Improving an antibody Fv against a PAAR domain-containing protein

The target is a PAAR domain-containing protein, or possibly one domain of it: MPAPIRLGDPTTGGGRVISARLGNFATIDGKPVVVRGDRANCQRHHGIFAFLEADDSSTFDDLGIVLQGHRLACGCHALSTLGASFDVTPTAPHAGGVAVAACGRPAV

The starting Fv, with its heavy chain (HC) and light chain (LC) each numbered sequentially: VH: EVQLVQSGAEVKKPGSSVKVSCKASGYTFTDYFMHWVRQAPGQGLEWIGYIYPEDDIPKYAQKFQGRVTLTSDKSTSTAYMELSSLRSEDTAVYYCARDEYGMSLLDVWGQGTTVTVSS VL: DIQMTQSPSSLSASVGDRVTITCRASEHIYLMLSWYQQKPGKVPKLLIYNAKRLQEGVPSRFSGSGSGTDFTLTISSLQPEDVATYYCQHDDLESVTFGQGTRLEIK

The predicted pose of the binder on its target:
Amino acid sequence: MPAPIRLGDPTTGGGRVISARLGNFATIDGKPVVVRGDRANCQRHHGIFAFLEADDSSTFDDLGIVLQGHRLACGCHALSTLGASFDVTPTAPHAGGVAVAACGRPAV
Amino acid sequence: EVQLVQSGAEVKKPGSSVKVSCKASGYTFTDYFMHWVRQAPGQGLEWIGYIYPEDDIPKYAQKFQGRVTLTSDKSTSTAYMELSSLRSEDTAVYYCARDEYGMSLLDVWGQGTTVTVSS
Amino acid sequence: DIQMTQSPSSLSASVGDRVTITCRASEHIYLMLSWYQQKPGKVPKLLIYNAKRLQEGVPSRFSGSGSGTDFTLTISSLQPEDVATYYCQHDDLESVTFGQGTRLEIK
Repeated sequence: MPAPIRLGDPTTGGGRVISARLGNFATIDGKPVVVRGDRANCQRHHGIFAFLEADDSSTFDDLGIVLQGHRLACGCHALSTLGASFDVTPTAPHAGGVAVAACGRPAV
Repeated sequence: EVQLVQSGAEVKKPGSSVKVSCKASGYTFTDYFMHWVRQAPGQGLEWIGYIYPEDDIPKYAQKFQGRVTLTSDKSTSTAYMELSSLRSEDTAVYYCARDEYGMSLLDVWGQGTTVTVSS
Repeated sequence: DIQMTQSPSSLSASVGDRVTITCRASEHIYLMLSWYQQKPGKVPKLLIYNAKRLQEGVPSRFSGSGSGTDFTLTISSLQPEDVATYYCQHDDLESVTFGQGTRLEIK
């Protein structure tokens, strides 16, 4: 089961998650969860991009949570810093109709 | 106390430029997006764009692309909006607004700056 | 760009009335909608975010509902201080737009 993404998590594009629209309303280990439409900056693609994919079976306020592997509009994804203790009931992600650019992984 | 304090009113001629400042205090300036929104007399709110001060990355509404420049100065916690090639329909109150949680949730607004464009 | 259409454009109601203002998006925006109040001569104030969450300090008579394309702001019992223009906003950083506004008056 892919781990949830939280505010501040790094991306494969050399950036980090910079928005969390639920704020402190929904947190894991003191960091806000990230939902569909939240943003990360990206060094590789030189901009700020929204998550277009999310797990619509795992929601806060009908907003699907973003899991590791879910893509930003630039094609990159965030890398979860969360440990394995989170319990999420998986289902098929809700894929948007927006074209997603390919992205490479950042060096670890 | 979180505050956004804008520069004073401006009277400009058509074809000139205006630069409005927005000084932030009471929070970490680089952690929040700063938006610019205007309101023409008797009209609704119109989004101009935002800047993310940490990376100095702006985004502009299509209508303003090519005429607006958004910048920030981290050392003074100040955002700037410059609008060029002014026309009479640019007469408006211009607001800066802080974006709570980076999703255009504009939680704190400046007092507004009246820009009047007349010949 | 996503268009946000409010109705009605203006509205008159009595103190104590239940008031409903609607906002329609031109495409599906999930819960990415905020409501703002602007009292005469004042700056706008955030009321509701994520379609239904009350901003801190906002009276509980205000509520929001809806998802997708159709959204509603409700004032359960109108008060004299609620005279204002109300704006919905699509709150996605890729597309930020305000509705045209709904002017609310006491009759």

Nothing here is measured; every structure and outcome is a computed prediction.

Problem: Does the binder bind the target better with LC L93V, in CDR-L3?

Solution: No, it is predicted to bind far worse. LC Leu93 rests against target Arg39, and with valine the complex cannot be modelled confidently. The shorter, beta-branched side chain may lack the reach, but there is no reliable structure to check. The starting design remains the incumbent.

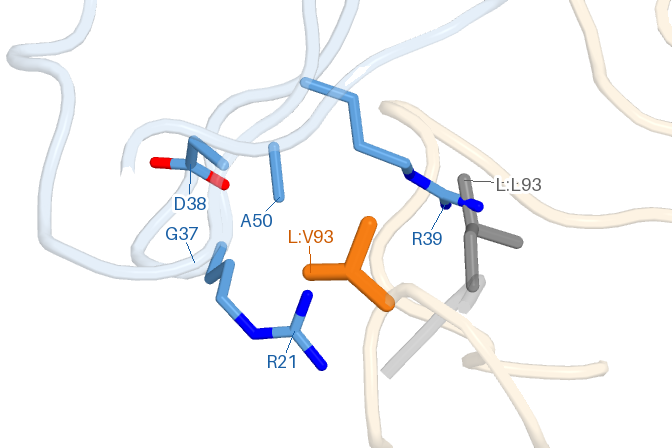
LC L93V, with the old side chain gray, the new one orange, and target residues including Arg21, Asp38 and Arg39 blue. Only one of the repeated predictions is pictured each time, with dashes for its possible hydrogen bonds; some don't hold up in repeat predictions, and the text doesn't count them.

Problem: If the HC Y52F + HC Y101F + LC Y30R variant were made, altering CDR-H2, H3 and L1, would it lose grip on the target?

Solution: No, its predicted grip tightens, and it becomes the incumbent. HC Phe52 keeps target Ile18 but gives up Ile48 and the hydrogen bond to Arg16. HC Phe101 retains the backbone hydrogen bond with target Ala20 and spreads from Gly23 onto Ala20, Asn24 and Pro32. LC Arg30, like the tyrosine before it, only grazes the target. Elsewhere, the HC Thr30 backbone gains a hydrogen bond to target Arg16. Shedding hydroxyls may let the rings settle better, though no single mutation can take the credit.

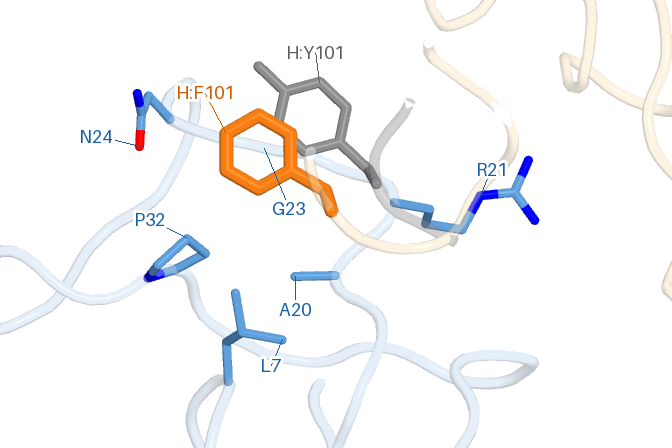
HC Y101F among target Ala20, Gly23, Asn24 and Pro32.

Problem: Is HC F101I, in CDR-H3, likely to be harmful to binding?

Solution: Yes, it is predicted to be harmful. Isoleucine preserves the backbone bond with target Ala20 but leaves Gly23, Asn24 and Pro32 for Leu7 and Ser19. A flat ring probably covers that glycine and proline surface better than a branched chain does. HC Phe101 stays.

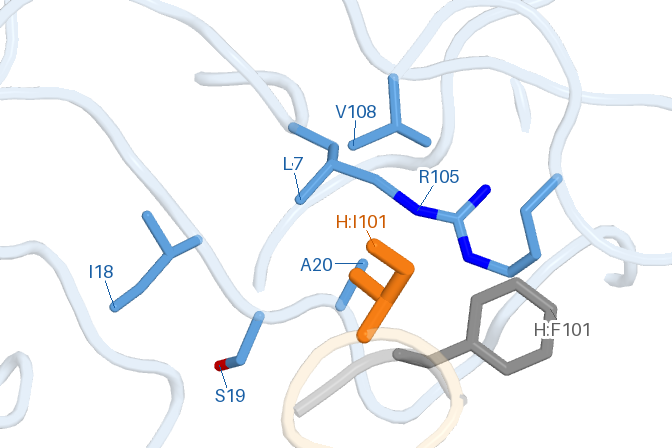
HC F101I near target Leu7, Ser19 and Ala20, with the old binder laid onto the new pose.

Problem: Would the binder bind better or worse after HC F33Y, in CDR-H1?

Solution: Far worse, by the prediction. HC Phe33 lies against target Ile18 and Ile48, whereas the tyrosine variant yields no trustworthy complex. Perhaps a hydroxyl finds neither room nor a partner on this greasy patch. The incumbent stands.

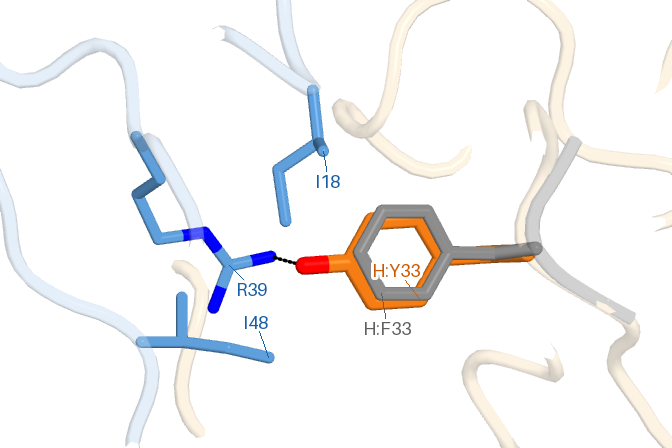
HC F33Y beside target Ile18, Arg39 and Ile48.

Problem: Is binding gained or reduced with HC M103A, in CDR-H3?

Solution: Predicted binding is gained, and the mutation is carried forward. Methionine touches target Ser19 and Arg21, while alanine touches only Arg21. No new contact explains the gain; the long side chain may simply crowd this spot.

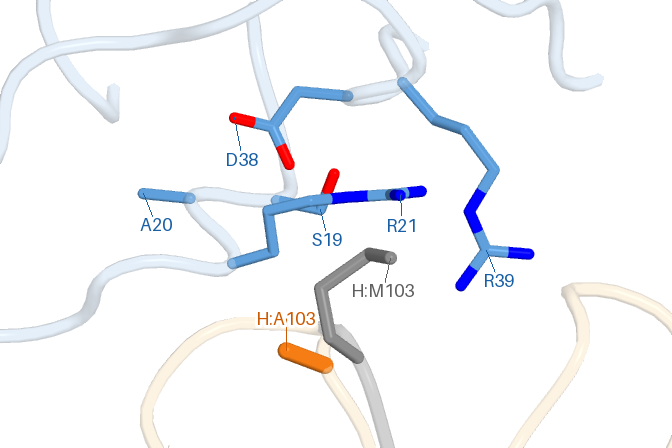
HC M103A with target Ser19, Arg21, Asp38 and Arg39.

Problem: Does the binder bind better with HC F52T, in CDR-H2?

Solution: No, modelled binding is far worse. The ring leans on target Ile18, but threonine makes no lasting contact. Neighbours suffer too: HC Thr30 and HC Tyr50 lose their hydrogen bonds to target Arg16 and Arg39, and HC Ile57 leaves target Ile48. The ring seems to brace this whole region, and it is retained.

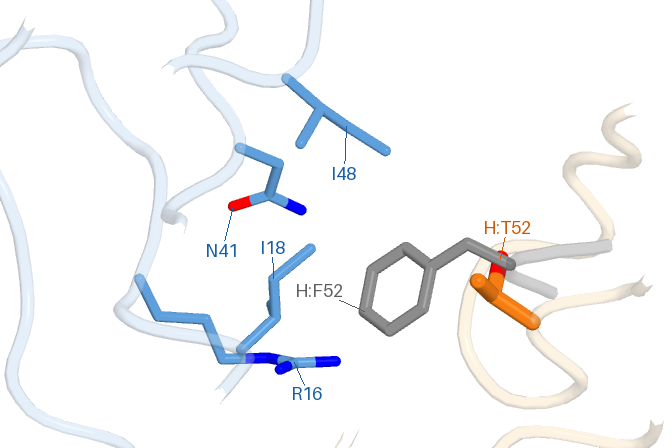
HC F52T facing target Arg16, Ile18, Asn41 and Ile48.

Problem: Would the HC T30N variant, changed in CDR-H1, lose grip on the target?

Solution: No, its computed grip stays about the same. HC Thr30 bonds to target Arg16 through its backbone, and asparagine merely brushes that arginine. This bond apparently contributes little, and the incumbent is unchanged.

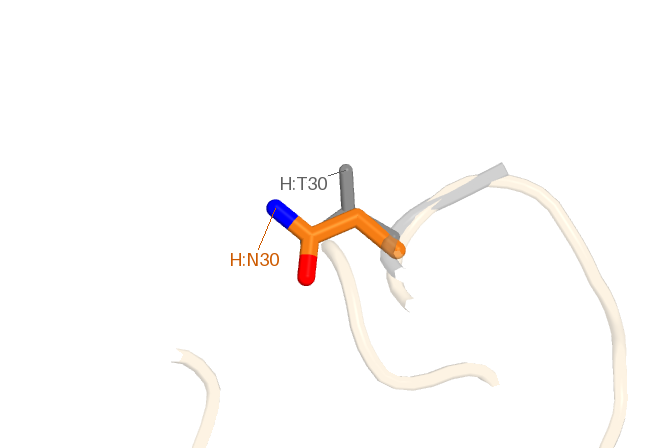
HC T30N, with no target residue near enough to draw.

Problem: Is LC M32F, in CDR-L1, likely to harm binding?

Solution: No, it is predicted to be beneficial. Methionine contacts target Arg21; phenylalanine keeps that contact and also reaches Leu63. A rigid, broad ring plausibly bridges the arginine and the leucine better than a flexible chain. This variant becomes the incumbent.

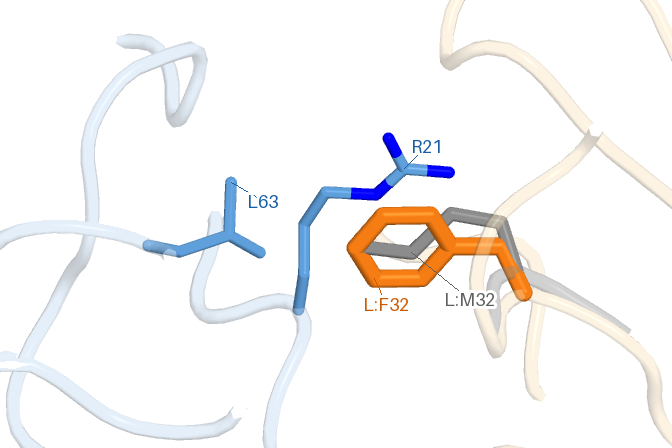
LC M32F beside target Arg21 and Leu63.

Problem: Would binding be better or worse after LC E94D, in CDR-L3?

Solution: Neither; it is expected to be similar. Both acids make only glancing contact with target Arg39, so shortening the side chain while keeping its charge probably disturbs little. LC Glu94 stays.

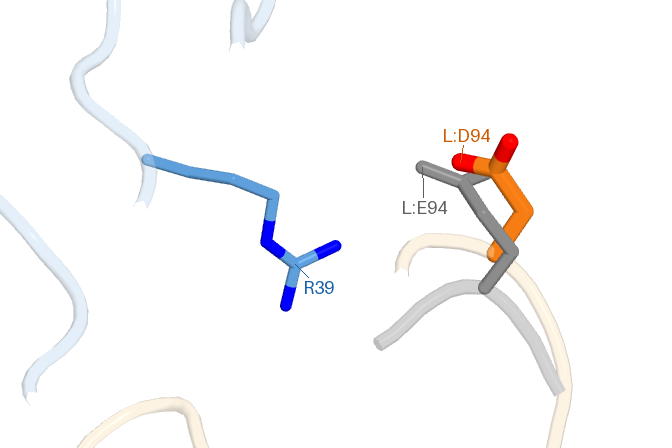
LC E94D near target Arg39.

Problem: Is binding gained or reduced with LC N50A, in CDR-L2?

Solution: Neither; it is essentially unchanged in the prediction. Asparagine hydrogen-bonds to the backbone of target Arg21 and touches Leu22. Alanine does neither, but LC Leu31 picks up target Leu22, which may compensate. The incumbent keeps LC Asn50.

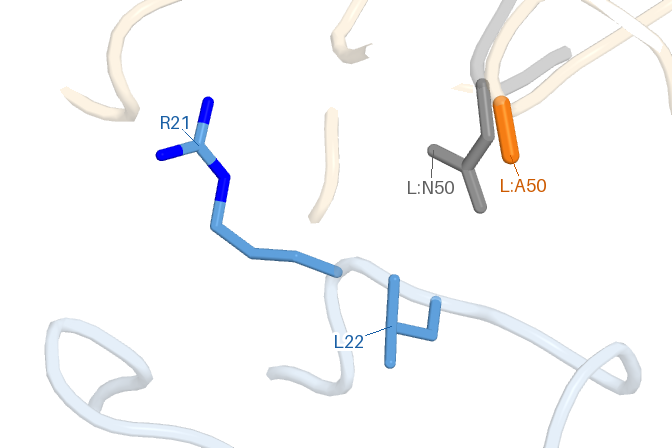
LC N50A next to target Arg21 and Leu22.

Problem: Does the binder bind better with LC R30F + LC L31N + LC D91T, across CDR-L1 and L3?

Solution: No, it is predicted to bind worse. LC Arg30 now bonds to the backbone of target Asp61 and rests on Leu63, and phenylalanine holds neither. LC Asn31 trades leucine's packing against target Asp61 for a hydrogen bond. LC Thr91 loses the aspartate's salt bridge and backbone hydrogen bond to target Arg21. Removing that charge partner is a plausible cost, although the three effects cannot be separated. None is adopted.

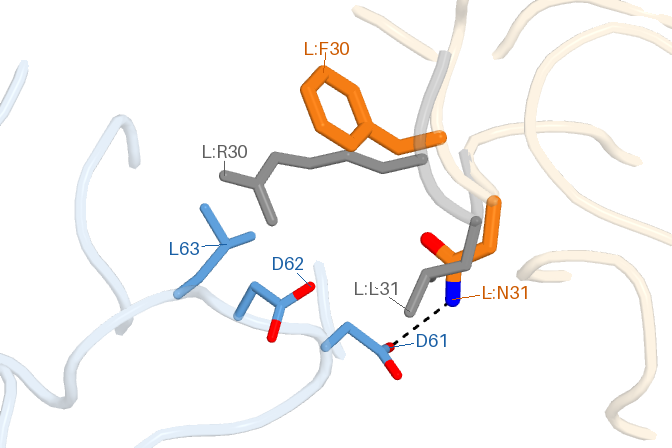
LC R30F + LC L31N alongside target Asp61, Asp62 and Leu63.

Problem: If LC R53T were made in CDR-L2, would the binder lose grip?

Solution: No, its modelled grip is much the same. Arginine lies against target Phe25, which threonine scarcely reaches, while LC Tyr49 gains a hydrogen bond to the backbone of target Asn24. The lost contact may be minor or offset. LC Arg53 remains.

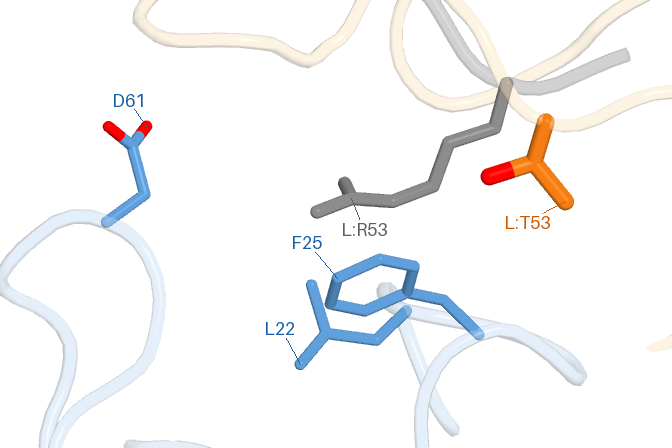
LC R53T near target Leu22, Phe25 and Asp61.

Problem: Is HC F52Y + HC F101Y + LC F32M, restoring three starting residues, likely to be harmful?

Solution: Yes, the predicted harm is large. HC Tyr52 and HC Tyr101 add hydrogen bonds to target Arg16 and Asn24 respectively. However, LC Met32 and LC Arg30 lose their hold on target Leu63, and HC Thr30 loses its bond to target Arg16. The earlier gain from LC M32F suggests that reversing it explains part of the drop. Extra hydrogen bonds need not pay, since a hydroxyl must give up water to make them. All three phenylalanines stay.

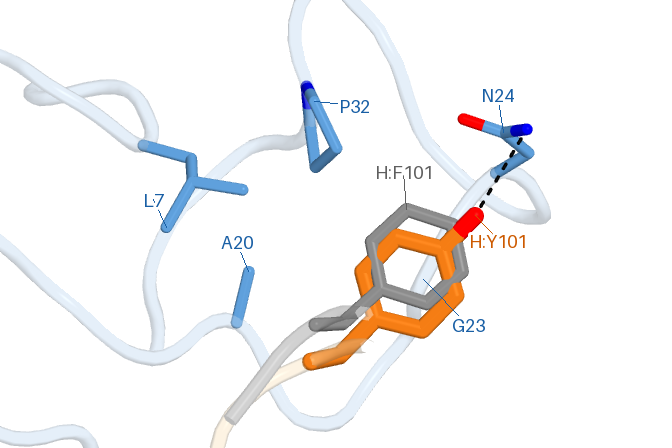
HC F101Y among target Ala20, Gly23, Asn24 and Pro32.

Problem: Would the binder bind better or worse after HC S104G + LC L31F + LC L93W, in CDR-H3, L1 and L3?

Solution: Better, by the prediction, and all three join the incumbent. Where LC Leu31 touches only target Asp61, phenylalanine also covers Arg21, Leu22 and Leu63. LC Trp93 keeps leucine's contacts with target Arg21 and Arg39, including the backbone bond to Arg39, extends over Gly37 and Asp38, and hydrogen-bonds to Asp38. Neither serine nor glycine at HC 104 steadily engages the target. The larger rings probably fill unused space, but their separate effects, and that of glycine's flexibility, are unknown.

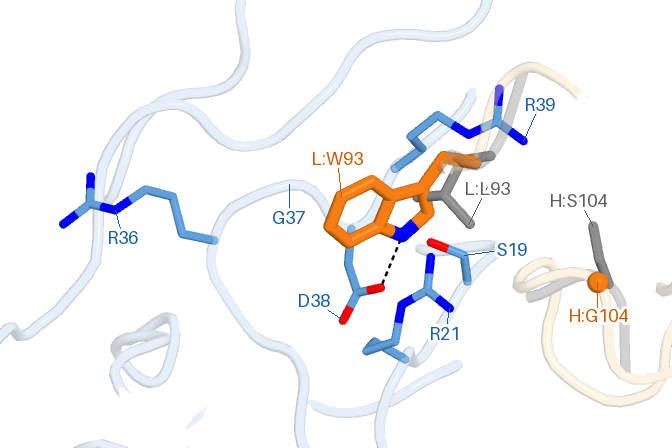
LC L93W + HC S104G with target Arg21, Gly37, Asp38 and Arg39.

Problem: Is binding gained or reduced with LC R30K, in CDR-L1?

Solution: Neither; computed binding is about level. Lysine keeps the positive charge but only skims target Leu63, on which arginine rests. LC Arg53 gains a salt bridge with target Asp61, possibly balancing this. LC Arg30 is kept.

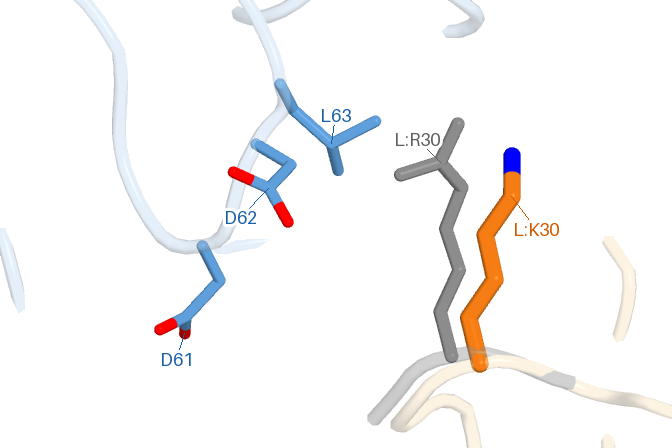
LC R30K beside target Asp61, Asp62 and Leu63.

Problem: Does the binder bind better with HC Y50L + HC E54M + LC R53V, in CDR-H2 and L2?

Solution: No, it is predicted to bind far worse. HC Leu50 cannot make tyrosine's hydrogen bond to target Arg39. HC Met54 replaces a salt bridge to target Arg16 with faint contact there and at Asn41. LC Glu94 also loses a salt bridge to target Arg39. LC Val53 still meets target Phe25, and that position tolerates threonine, so suspicion falls on the HC mutations, which strip target arginines of polar partners. The incumbent stands.

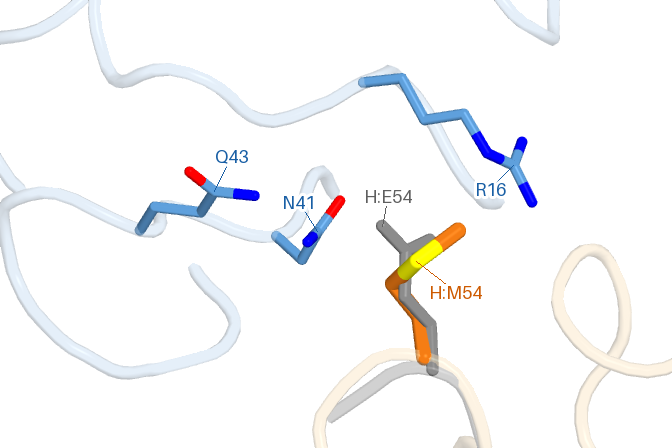
HC E54M near target Arg16, Asn41 and Gln43.

The best design carries HC Y52F + Y101F + M103A + S104G and LC Y30R + L31F + M32F + L93W. Its interface is confidently modelled, and it is predicted to bind far better than the start.

Its sequence is: VH: EVQLVQSGAEVKKPGSSVKVSCKASGYTFTDYFMHWVRQAPGQGLEWIGYIFPEDDIPKYAQKFQGRVTLTSDKSTSTAYMELSSLRSEDTAVYYCARDEFGAGLLDVWGQGTTVTVSS VL: DIQMTQSPSSLSASVGDRVTITCRASEHIRFFLSWYQQKPGKVPKLLIYNAKRLQEGVPSRFSGSGSGTDFTLTISSLQPEDVATYYCQHDDWESVTFGQGTRLEIK

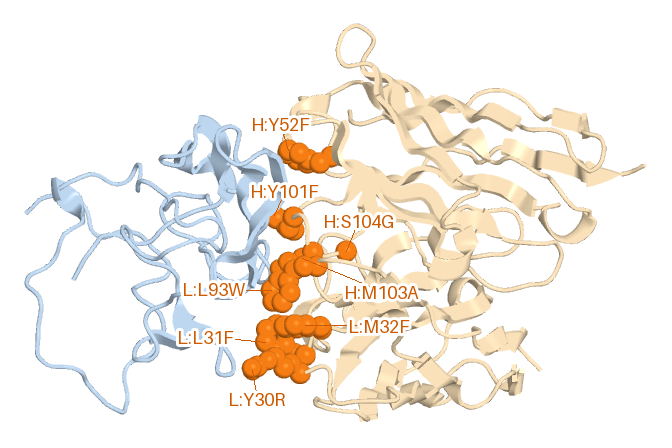
The final complex, with the target pale blue, the binder pale orange, and side chains that differ from the start as orange spheres.

What, then, does this target want from a binder? The predictions favor aromatic rings on several patches. HC Phe33 and HC Phe52 cover target Ile18 and Ile48. HC Phe101 lies over target Gly23, Asn24 and Pro32 while its backbone pairs with Ala20. LC Phe31 and LC Phe32 span target Arg21 and Leu63, and LC Trp93 reaches from target Arg21 to Arg39, though LC Phe31 and LC Trp93 are tested only in combination. At HC 103, by contrast, small alanine is preferred to methionine.

The predictions also appear to favor polar partners for the target's arginines: LC Asp91 for Arg21, HC Glu54 for Arg16 and HC Tyr50 for Arg39, each inferred from combined mutations. HC 30 and LC 30, 50, 53 and 94 tolerate the single substitutions tried. The changes to avoid, on these predictions, are adding a hydroxyl at HC 33, placing smaller beta-branched side chains at HC 52, HC 101 or LC 93, and trading aromatic packing for hydrogen bonds on the assumption that more bonds must help.